Side-chain replacements in a minibinder against ComFB

The target was the competence protein ComFB from Syntrophomonadaceae, or possibly one domain of it.

Target sequence: MEYKLCNIAEQLVWQEIDNVLEQKPDACGCDKCRADIAAYALNKVKPQYVVSRKGEVFARTQSLENSFRVGLLVAITEAVEIVTAYPRHE

Starting binder, 78 residues: NPPSPVGAAVRAKGKWTIIILDENGNLSIRVYPPEGVDTSKMSAKEFAQYIKDNPPEYLKEYDVELDKNGNILFYPKQ

Co-folded model of the target and the binder:
């Protein structure tokens, strides 16, 4: 069984971006804007590196504390505001 | 152990966005533009105090704190 280094915050961020965008209809949800939002948010939070087997990484995200999830959601909300104001898509 | 926050308020576009994770982990996001009150110029400290004094119904179950970074955080009441 092969093990790999994973930042489980990266697994969580995409789900949380989708959750935030569902509740902000004026925000752009294209692939480029979503990537910009993710990069901004991940640079604002503490990385959550673990060593995990492939296919088990999603289960590890369930162990993250609510305080981390709240901090990530704050960073995503800020990122959405910035990306909406200064989009870098065509 | 200190309690963990379950929500935050974030200033965006001159309004306050309220983020709450309920006891089941479900996310709600609300924009807070109270009628007849201009919150657009409030600092985080001022908005935190305003919410303590005038909690909307969905925030009455929470305590409000300002952290060392200036973030407004919501905690479950005891």
């Amino acid at each position: 069984m092969e093990y790999k280094l994973c930042n489980i915050a990266e697994q969580l961020v995409w789900q949380e971006i989708d959750n935030v965008l569902e509740q902000k209809p004026d925000a752009c949800g294209c692939d480029k804007c979503r990537a910009d939002i993710a990069a901004y948010a991940l640079n604002k939070v503490k990385p959550q590196y673990v060593v995990s087997r492939k296919g088990e990484v999603f289960a590890r995200t369930q162990s993250l504390e609510n305080s981390f999830r709240v901090g990530l959601l704050v960073a995503i909300t800020e990122a959405v505001e910035i990306v909406t104001a200064y989009p870098r898509h065509e | 152990n200190p309690p963990s926050p379950v929500g935050a308020a974030v200033r965006a576009k001159g309004k306050w966005t309220i983020i709450i994770l309920d006891e089941n982990g479900n996310l709600s996001i609300r924009v807070y533009p109270p009628e007849g009150v201009d919150t657009s110029k409030m600092s985080a400290k001022e908005f935190a105090q305003y919410i303590k004094d005038n909690p909307p119904e969905y925030l009455k179950e929470y305590d409000v704190e300002l952290d060392k970074n200036g973030n407004i955080l919501f905690y479950p009441k005891q």

The site was mostly helical. It included the target's hydrophobic Val20, Val70, Leu73 and Val74, along with polar or charged residues such as Gln23, Lys24, Thr77, Glu78 and Glu81. The binder faced it mainly with three strands.

Every structure and binding outcome here came from computation rather than experiment. Each design was made from, and compared with, the best one so far, called the parent.

Design 1. Variant Val10Ile with Ile19Leu, assessed against the target, gave a large predicted loss in affinity. In the parent, these strand residues lay against the target's Val74 and Thr77, and Leu73 and Val74, respectively. The variant could not be placed reliably, and the pairing hid each replacement's share.

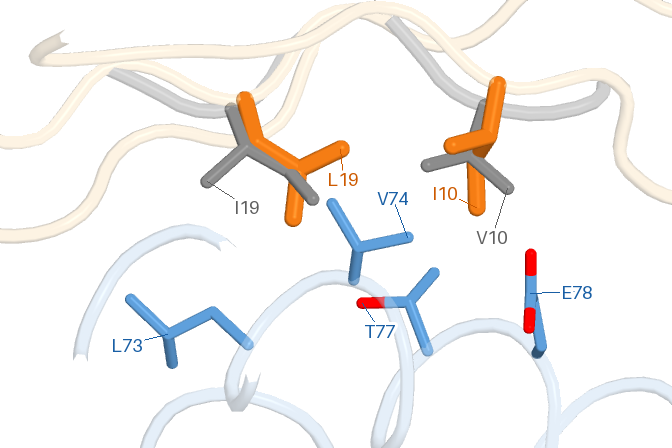
Val10Ile and Ile19Leu near target Leu73, Val74, Thr77 and Glu78, with old side chains gray, new ones orange and target residues blue. Throughout, dashed lines are the polar contacts of just the one model drawn; a bond that most other predictions lack is treated as absent in the text.

Design 2. By the model's reckoning, the Ile19Lys variant was a far weaker binder than the parent. No dependable complex emerged. Lysine presumably brought a charge, costly to bury, to where isoleucine had met the target's nonpolar Leu73 and Val74.

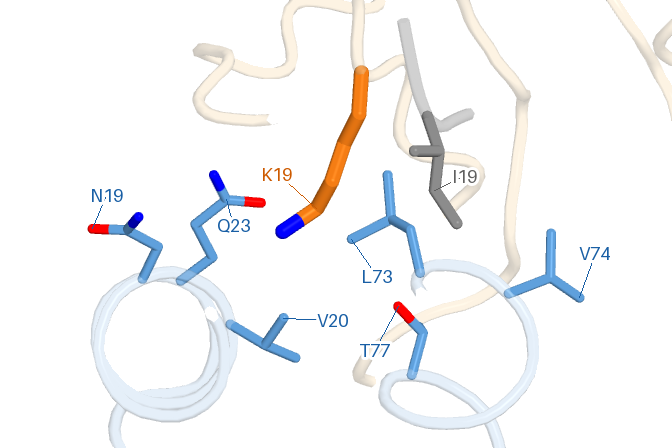
Ile19Lys near target Val20, Leu73, Val74 and Thr77.

Design 3. Val6Tyr probably left the binder holding the target much less tightly, according to the prediction. This first-strand valine had only grazed the target's Asn66 and Val70. The aromatic ring may have been too bulky, though the variant's uncertain placement left that open.

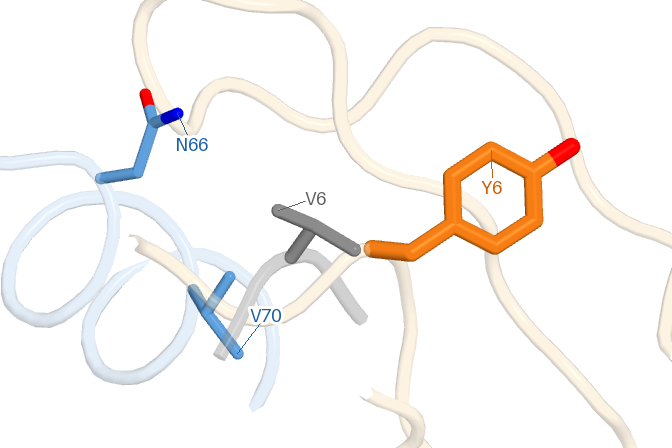
Val6Tyr, laid onto the parent's pose, near target Asn66 and Val70.

Design 4. Ile19Leu alone brought a large loss in computed affinity. The fit against the target's Leu73 and Val74 gave way to an uncertain pose, so this replacement could have accounted for design 1. Leucine is similarly hydrophobic but branches farther from the backbone, suggesting that shape mattered too.

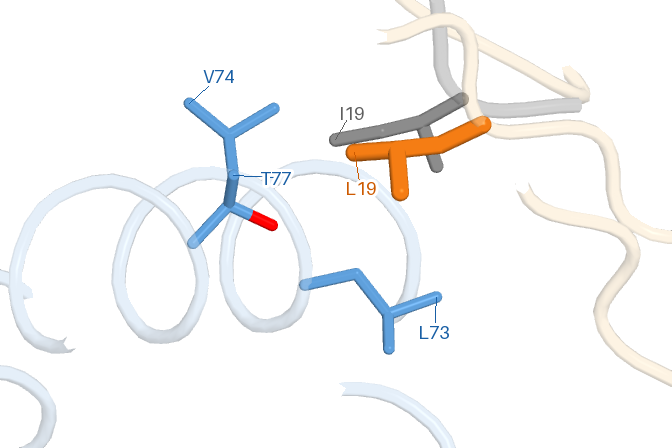
Ile19Leu near target Leu73, Val74 and Thr77.

Design 5. The model rated the Ile29Glu variant a far weaker binder than the parent. On the third strand, isoleucine had rested against the target's Val20 and Gln23, with a backbone hydrogen bond to Gln23. The variant found no reliable pose, perhaps because a carboxylate suited that contact poorly.

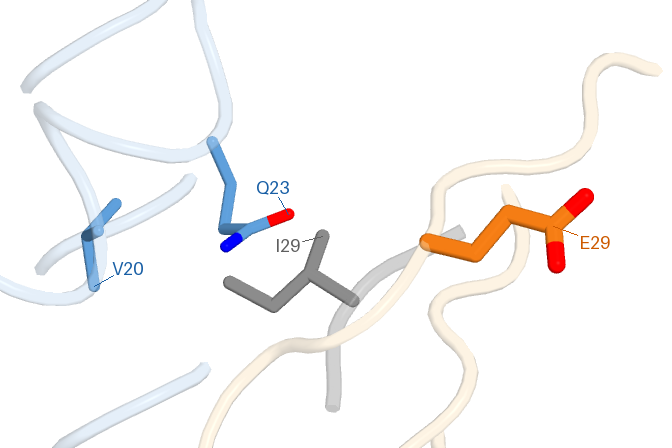
Ile29Glu near target Val20 and Gln23.

Design 6. Ala12Leu with Pro33Glu was predicted to tighten binding, and this became the parent. Binder position 12 traded contact with the target's Glu81 for Glu78, while binder Thr17 stopped packing against target Thr77. Loop position 33 made no lasting contact in either form. Leucine's greater reach was a plausible cause, but neither replacement was tested alone.

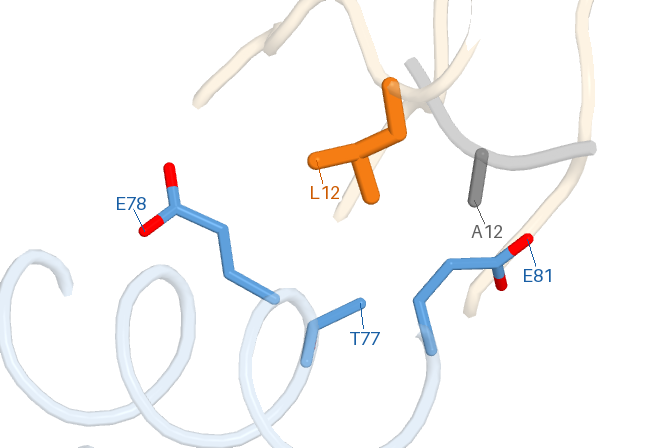
Ala12Leu near target Thr77, Glu78 and Glu81.

Design 7. Variant Ala8Pro with Ser28Ala showed a large drop in modelled affinity. Ala8 had brushed the target's Val70 and Val74, and Ser28 its Gln23; the variant had no trustworthy pose. Proline lacks a backbone amide hydrogen and may have disrupted the first strand, although Ser28Ala could also have contributed.

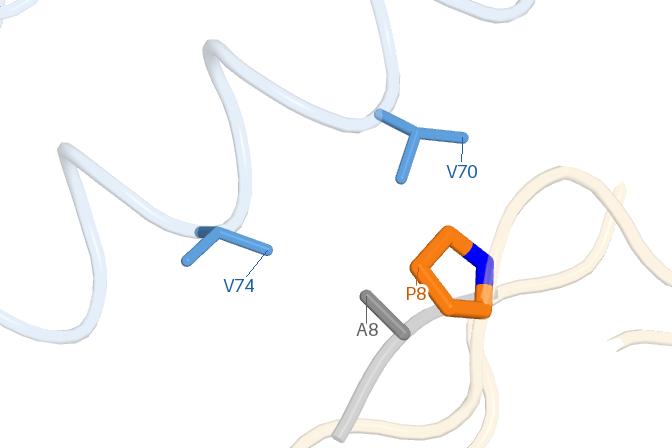
Ala8Pro near target Val70 and Val74.

Design 8. By the model's estimate, the Ile29Gln variant bound far more weakly than the parent. Isoleucine now touched the target's Thr77 as well as Val20 and Gln23. Neutral glutamine, like glutamate, yielded no convincing complex, pointing to lost hydrophobic packing rather than charge alone.

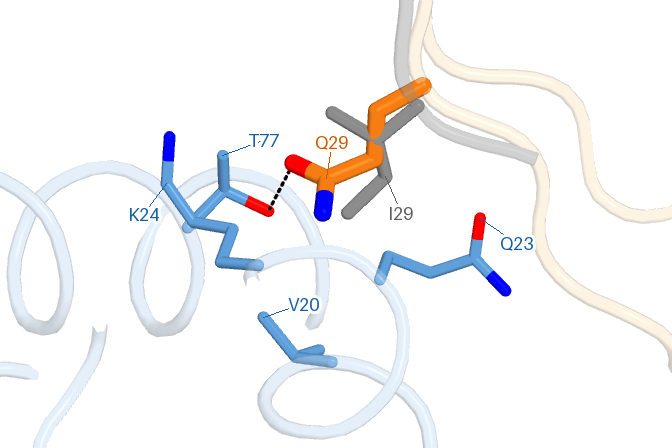
Ile29Gln near target Val20, Gln23, Lys24 and Thr77.

Design 9. Leu73Val probably left binding about as tight, the prediction indicated. This was the binder's own Leu73, on its fifth strand, and neither side chain consistently reached the target. The parent was kept.

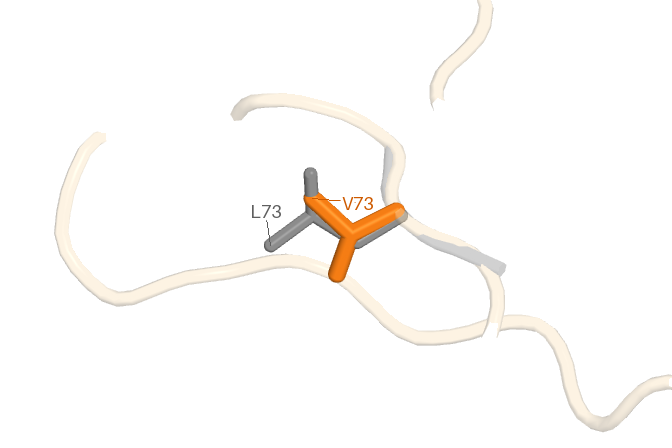
The binder's Leu73Val, with no target residue close enough to draw.

Design 10. Variant Lys13Ser gave a predicted gain in affinity and was carried forward. In the parent, this loop lysine formed a salt bridge with the target's Glu81; serine made a hydrogen bond to it instead. Exposed salt bridges often contribute little, and a short side chain may have cost less to immobilize.

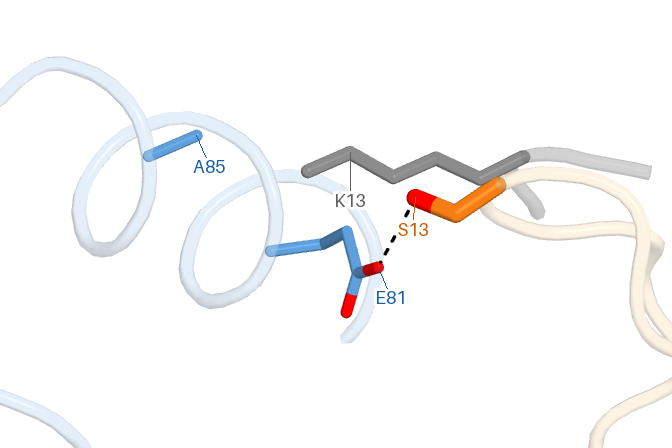
Lys13Ser near target Glu81 and Ala85.

Design 11. The model judged the Thr17Asn variant a stronger binder, making it the new parent. On the second strand, threonine had only skimmed the target's Thr77, whereas asparagine hydrogen-bonded to target Lys24. Binder Ile29 also regained contact with Thr77. The amide seemingly gave an underused position a polar partner.

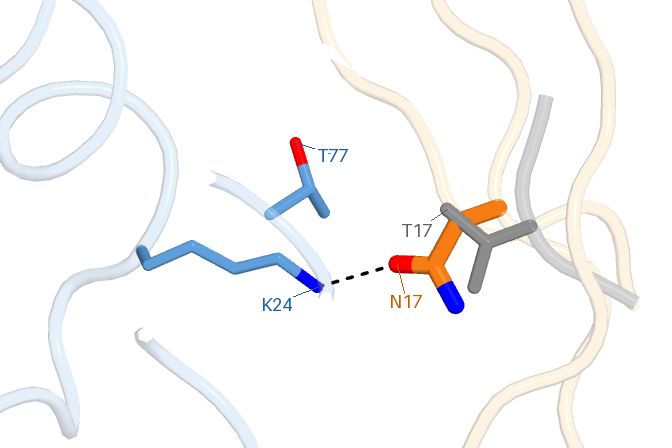
Thr17Asn near target Lys24 and Thr77.

Design 12. Pro5Lys was expected to loosen binding greatly. The loop proline had sat against the target's Ser67, while lysine held no stable contact. Binder Val6 gained packing on target Asn66 and Val70, but the Asn17 bond to target Lys24 and the Ile29 contact with target Val20 vanished. Proline's rigidity may have helped seat the whole interface.

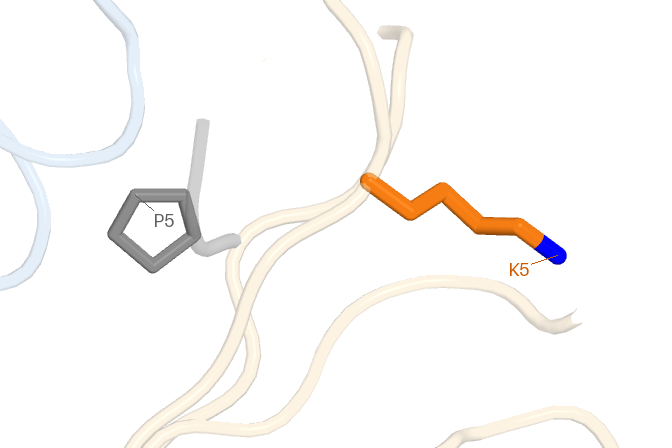
Pro5Lys, with the old binder laid onto the new pose and no target residue close enough to draw.

Design 13. Variant Asn17Tyr with Ile29His produced a large computed loss in affinity. It replaced both the partner of the target's Lys24 and the isoleucine against its Val20, Gln23 and Thr77, leaving no credible pose. Either ring might have fitted badly.

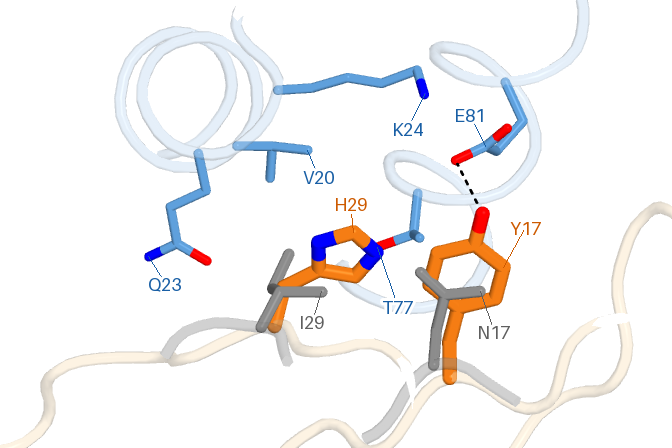
Ile29His and Asn17Tyr near target Val20, Gln23, Lys24, Thr77 and Glu81.

Design 14. In the model, the Leu21Gln variant was about as good a binder as the parent, which was retained. This second-strand glutamine kept leucine's packing on the target's Leu73 and added a hydrogen bond to its Glu16. Binder Ser4 gained contact with target Asn66, while binder Ile19 lost target Leu73. The gains and losses apparently balanced.

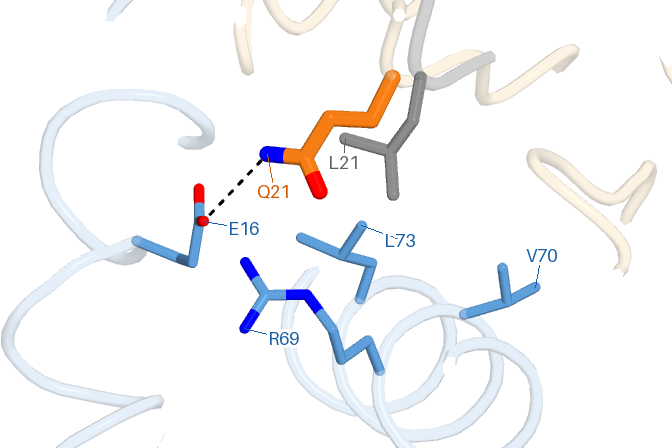
Leu21Gln near target Glu16, Arg69, Val70 and Leu73.

Design 15. Leu27Glu probably weakened binding, going by the prediction. On the third strand, leucine had covered the target's Asn19, Val20 and Leu73. Glutamate kept Leu73, hydrogen-bonded to Asn19 and, through its backbone, to Gln23, and formed a salt bridge with Arg69. However, it left Val20 and approached the like-charged Glu16, while binder Ile19 and Ile29 lost target Thr77. Repulsion and lost packing likely outweighed the new bonds.

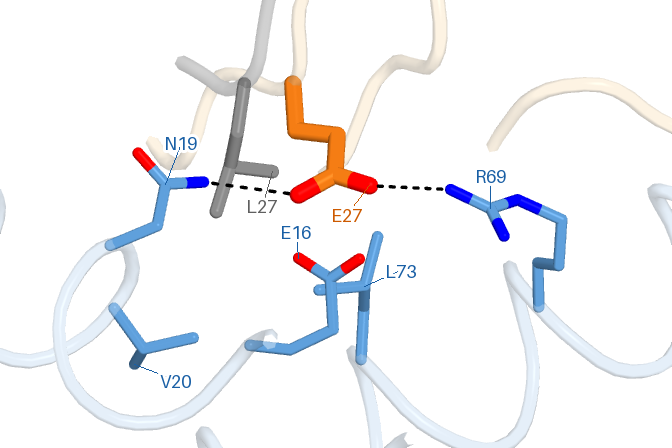
Leu27Glu near target Glu16, Asn19, Val20, Arg69 and Leu73.

Design 16. Variant Gly7Ser with Val10Asn showed a large predicted fall in affinity. First-strand position 7 stayed marginal to the target's Val70. Asn10 exchanged valine's packing on target Val74 and Glu78 for hydrogen bonds to the Val74 backbone and Thr77. Binder Asn17 lost target Lys24, and Ile29 lost Thr77. The new bonds may have been poor substitutes for packing, though neither replacement was isolated.

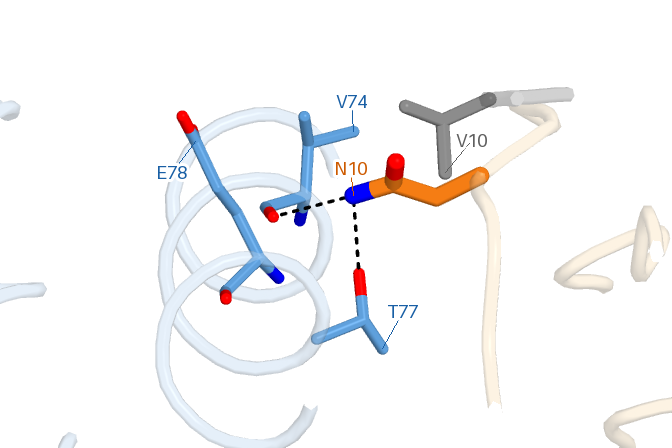
Val10Asn near target Val74, Thr77 and Glu78.

Design 17. By the model's reckoning, Leu12Thr with Ile29Asn made a far weaker binder than the parent. Thr12 kept the target's Glu78 and Glu81 but lost Thr77. Asn29 hydrogen-bonded to target Lys24 and Thr77, but gave up Val20 and the backbone bond to Gln23. Target Thr77 also lost binder Ile19 and gained Val10 and Asn17. The result matched earlier polar replacements at 29, although Leu12Thr may have contributed.

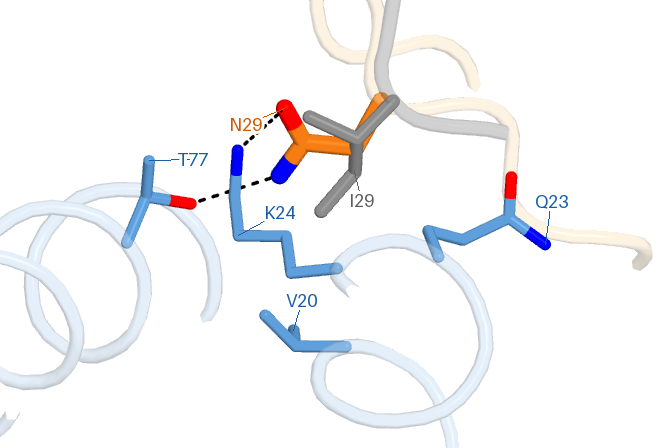
Ile29Asn near target Val20, Gln23, Lys24 and Thr77.

The best overall was design 11, carrying Ala12Leu, Lys13Ser, Thr17Asn and Pro33Glu. Its modelled interface was confident, and it was predicted to bind far better than the starting design.

Final binder: NPPSPVGAAVRLSGKWNIIILDENGNLSIRVYEPEGVDTSKMSAKEFAQYIKDNPPEYLKEYDVELDKNGNILFYPKQ

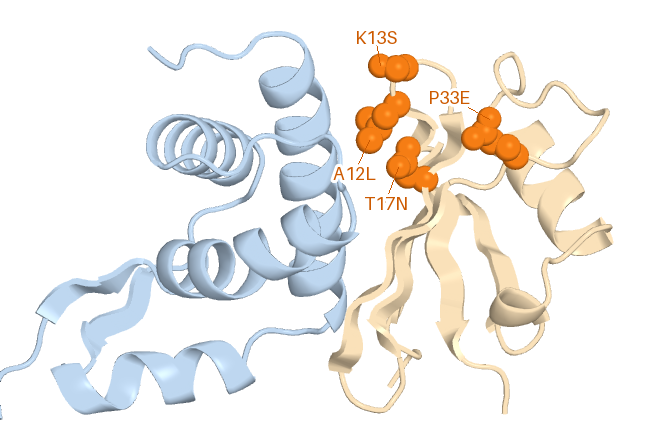
The final complex, with the target pale blue, the binder pale orange and side chains that differ from the start as orange spheres.

For this target, the predictions favored a closely fitted hydrophobic center: binder Ile19 against target Leu73, Val74 and Thr77, Ile29 against Val20, Gln23 and Thr77, and Leu27 against Asn19, Val20 and Leu73. Binder Val10 and Leu12 extended the packing toward target Glu78, though their replacements were tested only in pairs. Around this center, the predictions favored proline at binder position 5 against target Ser67, and short hydrogen-bonding side chains, Ser13 for target Glu81 and Asn17 for target Lys24. Binder position 21 accepted leucine or glutamine.

The predictions argued against tyrosine at binder position 6, against even leucine in place of Ile19, and against polar or charged side chains at 19, 27 and 29, where new hydrogen bonds, when they formed, did not appear to repay the lost packing.